Scientist: What is the target?

Colleague: ClpS from Rhodobacterales, an adapter that delivers proteins to the ATP-dependent Clp protease. The site is mostly helical, with hydrophobic and charged side chains.

Scientist: The target sequence is MSETTVPPKVQTAPETKVRPERPHLYKVILLNDDYTPREFVVTVLMGIFRMTEAEALGVMLTAHRRGACVVAVFTREVAEMKAQQGTEAGQRKGYPLAFTTERED

The starting binder, a nanobody numbered sequentially along its chain, is QVQLQESGGGLVQAGGSLRLSCAASGSISNALELGWYRQAPGKEREFVAGILLIGTTNYADSVKGRFTISRDNAKNTVYLQMNSLKPEDTAVYYCAVDPLGGLSDPGGPGSGSTYWGQGTQVTVSS

Modelled complex:
């Protein structure tokens, strides 16, 4: 079987067709910026996204190197809430810290 | 809901020291910032000190070098060590928890996200 036909990550009964009523999952993505202090990025990843310090450092460094890093995957409503919480935490400190969401397929 | 209980206030002579403690109940283990505000008679409540989850601290200019904030995440407790106390430090001190880290914002924390303690009186006599 081709790897290019992997179905969405949903918990469905085995059927011959995918039913559109199943929720899609959404990535939360950390965008790199040059102004938010490293310690604060790590704090947000640990507190809001429940990462260990090592995991948070890895994500932060990946975002720095690649411009962005996937942080987590949730249902749409949770992903949007978590992205907003992370971005708002930055806004309250005056940092351009940004988290976005993107549908996972 | 989170409940916060301050302790350690009291009367102390100028130049003395006090250590405030604030124990939290409920789910604050991942709160981004814990901290202290104070309110002196006739004044607005003001930020004193904050500590981020990872341990980074911030202080009001009036207390830098004299006060030290720390947190014990395992005990859900934040501390304020107050040294070289002055009469102008006389105030009710409030413990605060902000899940989104807004305690040190100059405009003050957002009212919907911040949890406040009952306050403990600190009185510094000359």
């Amino acid at each position: 079987m081709s790897e290019t036909t992997v179905p969405p990550k949903v918990q469905t009964a085995p059927e011959t067709k995918v039913r559109p009523e199943r929720p899609h999952l959404y990535k939360v993505i950390l965008l790199n910026d040059d102004y938010t202090p490293r310690e604060f990025v790590v704090t947000v990843l640990m507190g809001i996204f429940r990462m260990t310090e090592a995991e948070a450092l890895g994500v932060m460094l990946t975002a720095h190197r690649r411009g962005a890093c996937v942080v987590a995957v949730f249902t749409r409503e949770v992903a949007e809430m978590k992205a907003q919480q992370g971005t708002e935490a930055g806004q309250r400190k005056g940092y351009p810290l940004a988290f976005t969401t993107e549908r996972e397929d | 809901q989170v409940q916060l209980q301050e302790s350690g206030g009291g009367l102390v002579q100028a130049g003395g020291s006090l250590r405030l403690s604030c124990a939290a109940s409920g789910s604050i283990s991942n709160a981004l910032e814990l901290g202290w505000y104070r309110q002196a008679p006739g004044k607005e409540r003001e930020f004193v000190a904050g500590i981020l989850l990872i341990g980074t601290t911030n202080y009001a200019d009036s207390v830098k070098g004299r006060f030290t904030i720390s947190r014990d995440n395992a005990k859900n407790t934040v501390y304020l060590q107050m040294n070289s106390l002055k009469p102008e430090d006389t105030a009710v001190y409030y413990c605060a928890v902000d899940p989104l880290g807004g305690l040190s914002d100059p405009g003050g924390p957002g009212s919907g996200s911040t949890y406040w303690g009952q306050g403990t009186q600190v009185t510094v006599s000359s």

Colleague: All structures and binding outcomes here are computed, not measured. Each step edits the reference, meaning the best design so far, and is compared with it.

Scientist: With L53F, does the binder become less sticky?

Colleague: Yes, it is predicted to be less sticky. Leu53 in CDR2 rests against the target's Met46. With phenylalanine there is no reliable pose, perhaps because the ring is too bulky.

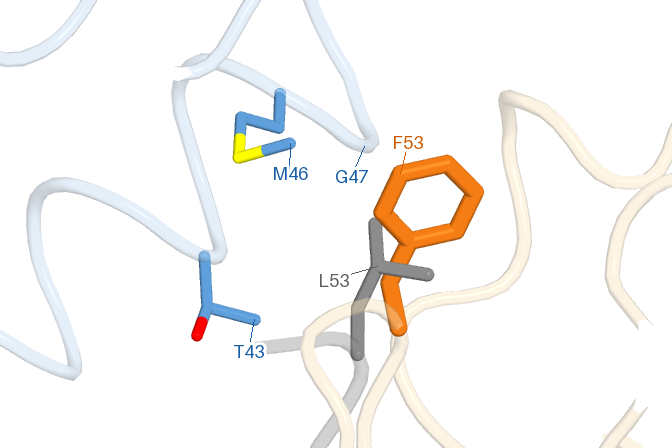
L53F near the target's Thr43, Met46 and Gly47, with the old side chain gray, the new one orange and target residues blue. Only one of the repeated predictions is pictured each time, with dashes for its possible hydrogen bonds; a bond that most other predictions lack is treated as absent in the text.

Scientist: Does I54S favour or disfavour binding?

Colleague: It disfavours binding in the prediction. Ile54, also in CDR2, lies against the target's Val42. Small, polar serine probably gives up that hydrophobic contact, and the binder's placement becomes uncertain.

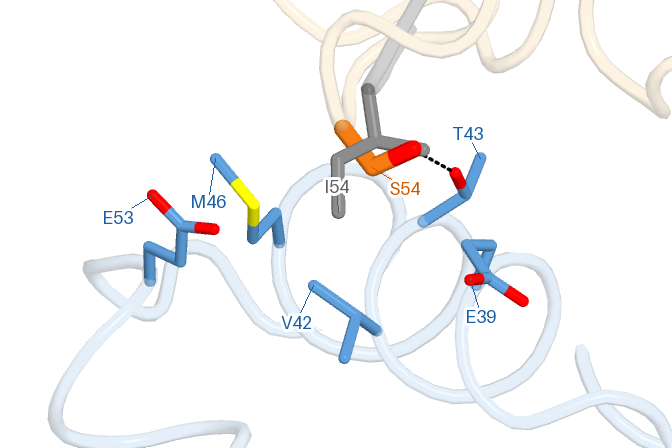
I54S near the target's Glu39, Val42 and Thr43.

Scientist: Predict the consequence of L32N for target engagement.

Colleague: Much weaker predicted engagement. Leu32 in CDR1 nestles among the target's Thr43, Val44, Gly47 and Ile48. Asparagine yields no dependable pose, plausibly because burying its amide there costs water contacts with little in return.

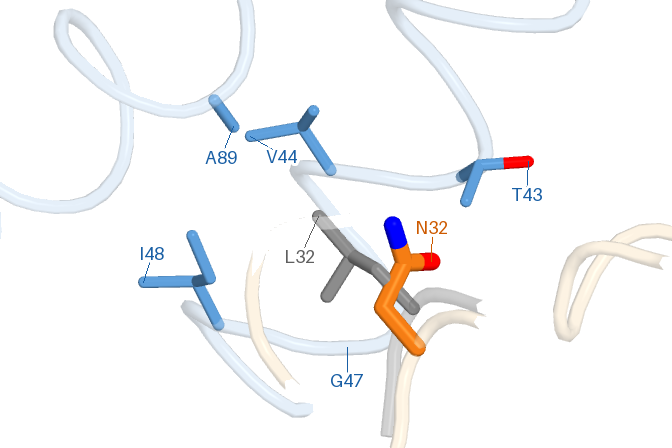
L32N laid onto the reference pose, near the target's Thr43, Val44, Gly47 and Ile48.

Scientist: Any binding benefit from L32H?

Colleague: None. It is a large predicted liability, and the docking is unresolved. Histidine's flat, polar ring seems a poor substitute for leucine on that largely nonpolar patch.

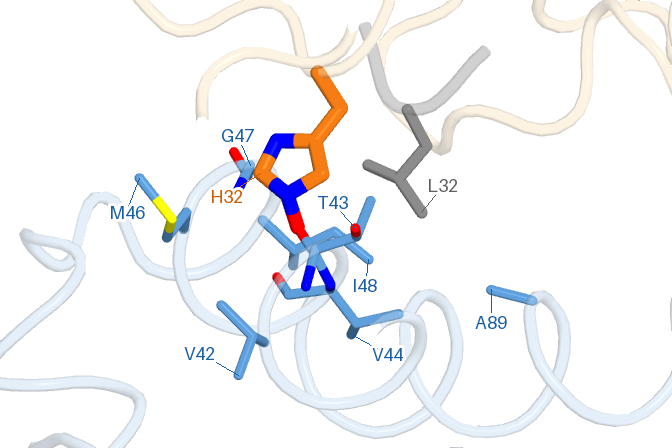
L32H near the target's Thr43, Val44, Gly47 and Ile48.

Scientist: How does L32G look for binding?

Colleague: Poor; modelled binding deteriorates, though less than with asparagine or histidine. Again no clear pose emerges. Removing leucine's packing may cost less than putting an unsuitable group in its place.

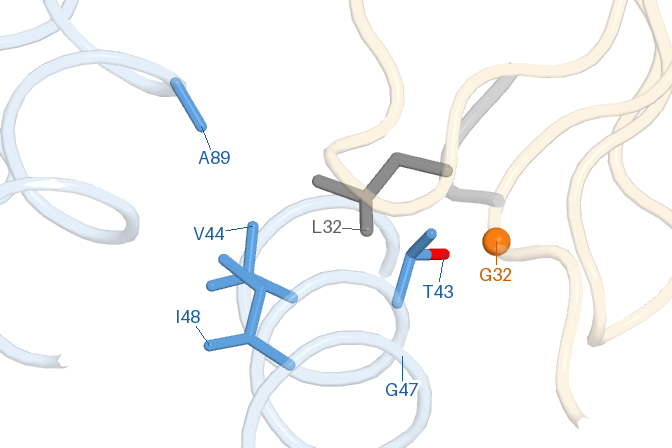
L32G near the target's Thr43, Val44, Gly47 and Ile48.

Scientist: I only have budget for variants that improve binding. Does L53I qualify?

Colleague: It doesn't; predicted binding goes down, without a trustworthy pose. Isoleucine is leucine's size but branches nearer the backbone. Since phenylalanine also loses, shape seems to matter beside the target's Met46, beyond hydrophobicity alone.

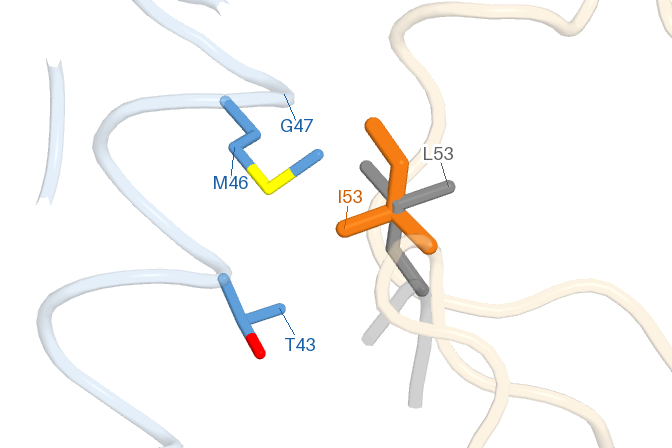
L53I near the target's Thr43, Met46 and Gly47.

Scientist: Is the binder less sticky with D98Y?

Colleague: Yes, far less, by prediction. Asp98 in CDR3 forms a salt bridge with the target's Arg92. Tyrosine removes the negative charge and adds bulk, and either could explain why the complex becomes ill defined.

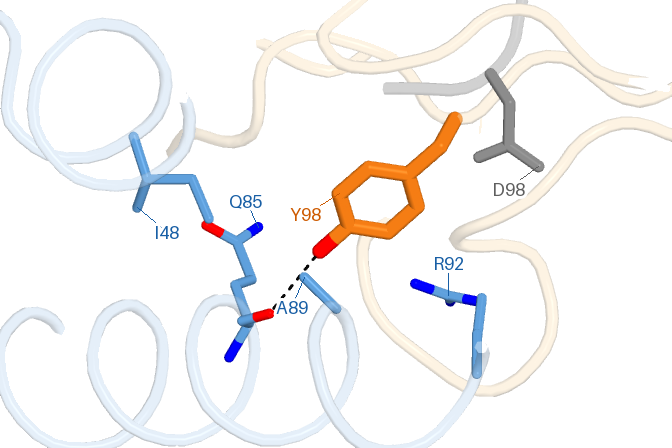
D98Y near the target's Ile48, Gln85, Ala89 and Arg92.

Scientist: Would L52N favour or disfavour binding?

Colleague: It is expected to disfavour it. Leu52 in CDR2 only grazes the target's Phe40, Thr43 and Lys93, yet asparagine leaves the pose in doubt. Even light hydrophobic cover may be useful here.

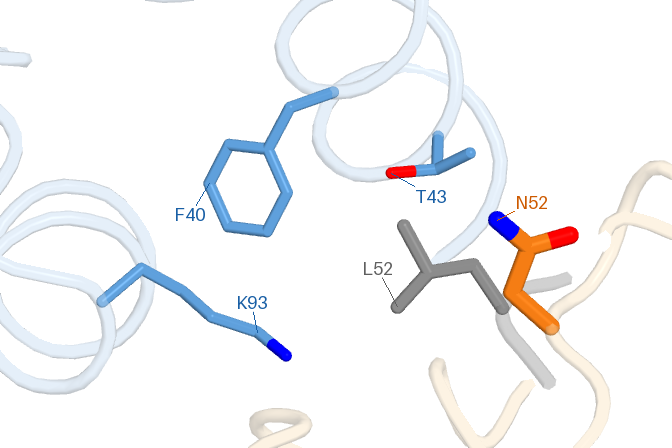
L52N near the target's Phe40, Thr43 and Lys93.

Scientist: What would G101E do to engagement?

Colleague: Probably weaken it, as modelled. Gly101 in CDR3 hydrogen-bonds through its backbone to the target's Lys93. Glutamate gives no settled pose; its side chain or charge may disturb the loop shape behind that bond.

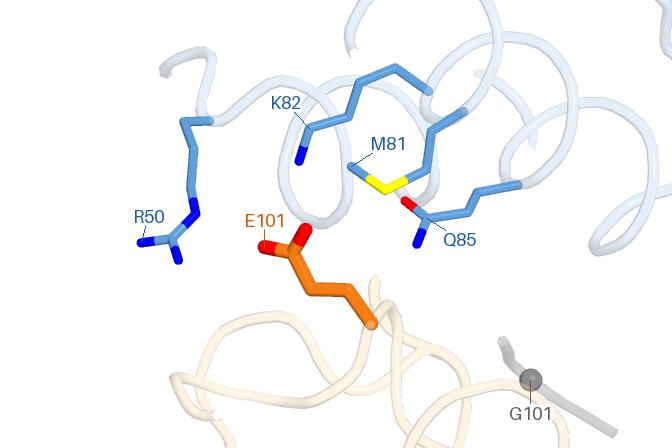
G101E laid onto the reference pose, near the target's Arg50, Lys82 and Gln85.

Scientist: Any benefit from G102Q?

Colleague: None, it's a predicted liability. Gly102 in CDR3 just brushes the target's Arg92, and with glutamine the binder cannot be placed reliably. So slight a contact explains little, though the loop may need glycine's flexibility.

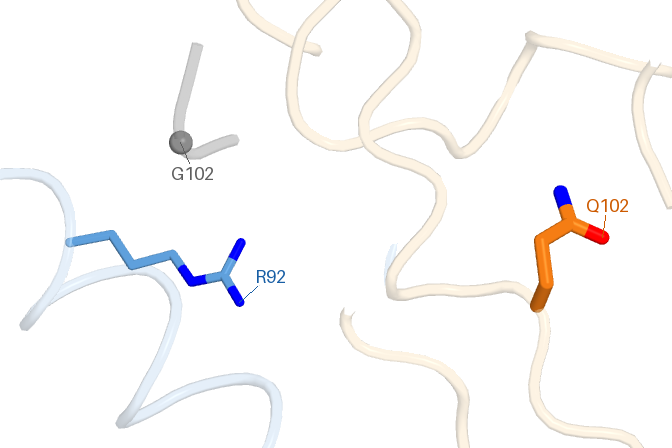
G102Q laid onto the reference pose, near the target's Arg92.

Scientist: And how does L32W look?

Colleague: Very poor; computed binding falls sharply and no convincing pose appears. Tryptophan is hydrophobic but probably too large for leucine's place against the target's helix. Smaller, polar and larger replacements all trail leucine, suggesting a close fit.

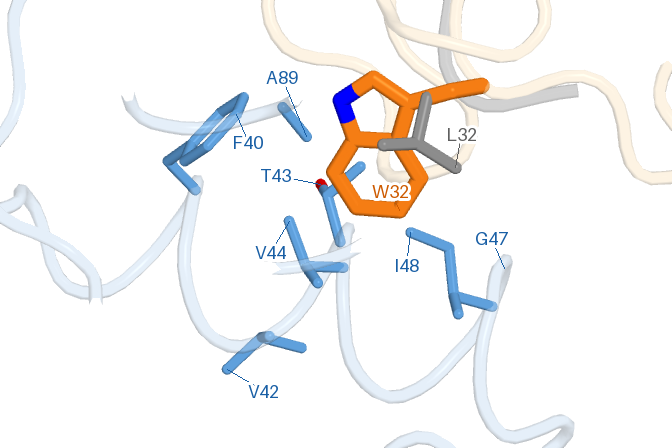
L32W laid onto the reference pose, near the target's Thr43, Val44, Gly47 and Ile48.

Scientist: Does D105S earn a place in my budget?

Colleague: It does; predicted binding goes up. Asp105 in CDR3 has only glancing contact with the target's Arg92, whereas serine hydrogen-bonds to that residue's backbone. A small hydroxyl apparently suits the spot better than a carboxylate that forms no salt bridge. This becomes the reference.

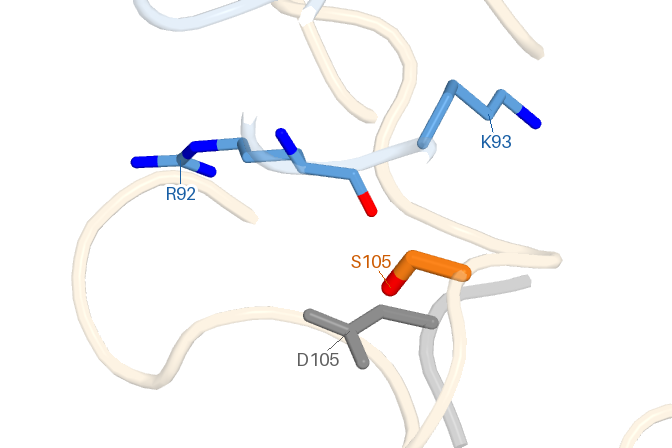
D105S near the target's Arg92 and Lys93.

Scientist: Does L103F make the binder less sticky?

Colleague: Yes, much less in the prediction. Leu103 in CDR3 makes no lasting contact with the target, and phenylalanine leaves the docking uncertain. The contacts don't explain this loss.

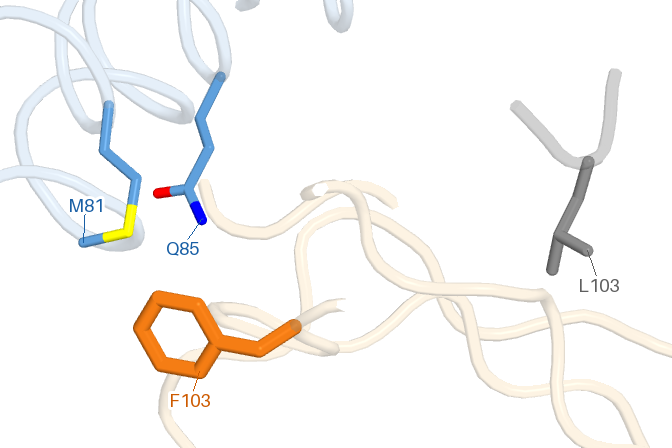
L103F laid onto the reference pose, near the target's Met81 and Gln85.

Scientist: Comment on whether G110R favours or disfavours binding.

Colleague: It favours predicted binding. Gly110 in CDR3 has no persistent target contact, but arginine packs against the target's Arg92 despite their shared positive charge. Arginines can stack, and the binder's Asp98 may offset the repulsion.

Elsewhere, the binder's Leu100 trades contact with the target's Ala89 for Ile48, and its Gly101 backbone bond moves from Lys93 to Arg92. That rearrangement may contribute too. The reference now carries D105S/G110R.

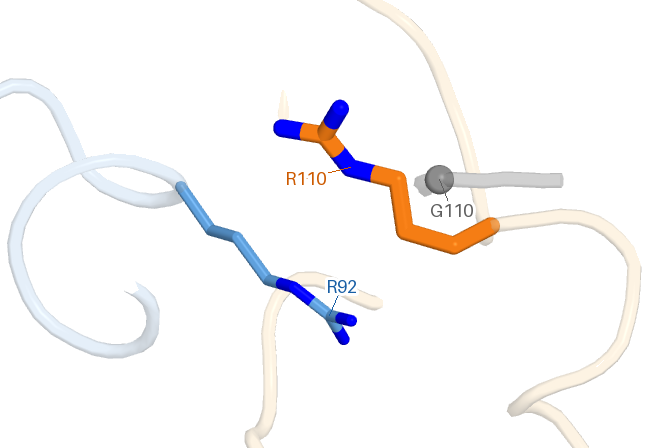
G110R near the target's Arg92.

Scientist: What is the consequence of S104G for engagement?

Colleague: Much stronger predicted engagement. Ser104 in CDR3 hydrogen-bonds to the target's Lys93, while glycine keeps no regular contact. Instead, the backbone of the binder's Leu103 bonds to Lys93. Glycine may let the loop relax into a better fit. The edit joins the reference.

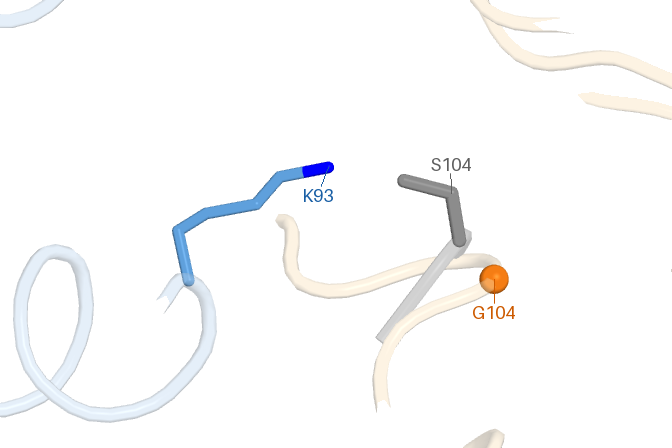
S104G near the target's Lys93.

Scientist: Is there any binding benefit from G101D?

Colleague: None; it's a severe predicted liability, with no credible pose. The Gly101 backbone now bonds to the target's Arg92. Aspartate, like glutamate earlier, may distort the loop, though these two edits cannot separate the effect of charge from that of having a side chain.

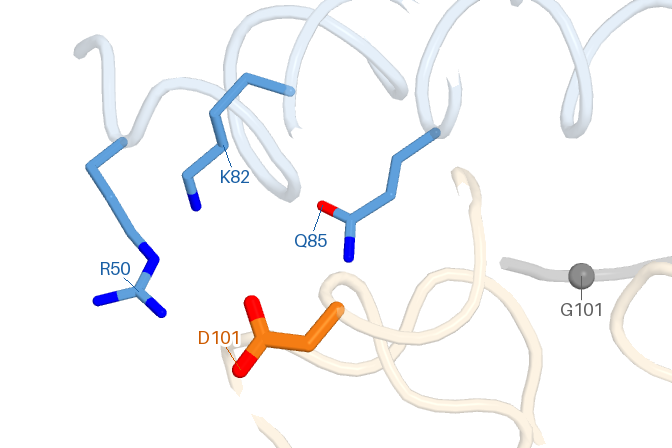
G101D laid onto the reference pose, near the target's Arg50, Lys82 and Gln85.

Scientist: How does S113Y look for binding?

Colleague: Very poor; modelled binding deteriorates greatly. Ser113 in CDR3 hydrogen-bonds to the target's Arg92. Tyrosine instead bonds to the target's Glu88 and packs against Glu88 and Arg92, while the binder's Leu100 loses contact with Ile48. The new contacts apparently fail to repay those lost.

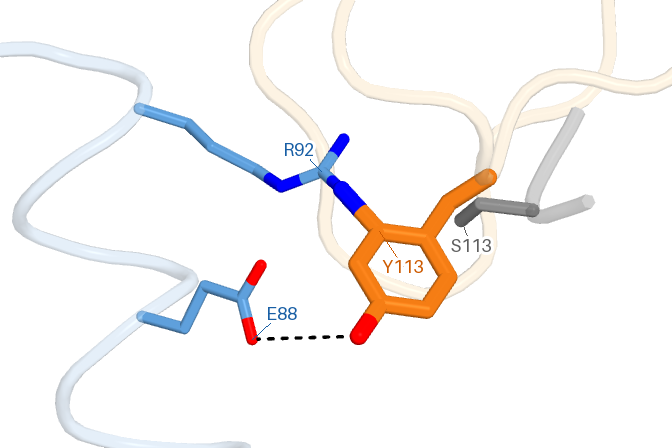
S113Y near the target's Glu88 and Arg92.

Scientist: Which design is best overall?

Colleague: D105S/G110R/S104G, predicted to bind far better than the start, with a confidently modelled interface. Its sequence is QVQLQESGGGLVQAGGSLRLSCAASGSISNALELGWYRQAPGKEREFVAGILLIGTTNYADSVKGRFTISRDNAKNTVYLQMNSLKPEDTAVYYCAVDPLGGLGSPGGPRSGSTYWGQGTQVTVSS

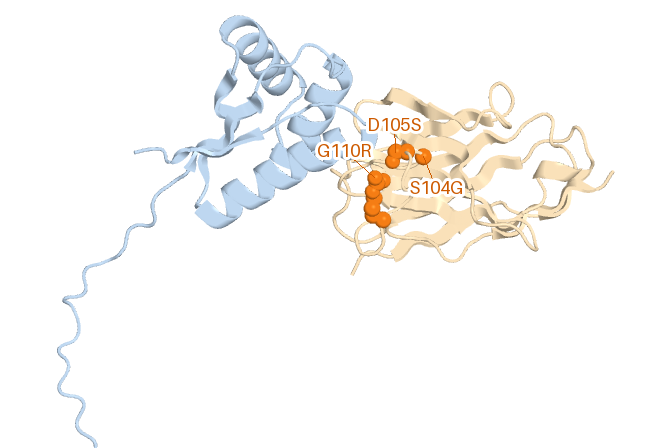
The final complex, with the target pale blue, the binder pale orange and side chains that differ from the start as orange spheres.

Scientist: So what does this target want from a binder?

Colleague: The predictions favour aliphatic side chains of particular shape along its helix: the binder's Leu32 against Thr43, Val44, Gly47 and Ile48, Leu52 against Phe40, Leu53 against Met46, and Ile54 against Glu39 and Val42. The binder's Leu100, never edited, reaches Ile48, Gln85, Glu88 and Arg92.

The target's Arg92 and Lys93 anchor the polar side. Arg92 takes a salt bridge from the binder's Asp98, hydrogen bonds from Ser105, Ser113 and the Gly101 backbone, and packing from Arg110. Lys93 pairs with the binder's Glu33 and the Leu103 backbone.

The predictions also favour glycine at binder positions 101, 102 and 104. They argue against polar replacements at 32, 52 and 54, altered branching at 53, acids at 101, and aromatic rings at 32, 53, 98, 103 and 113.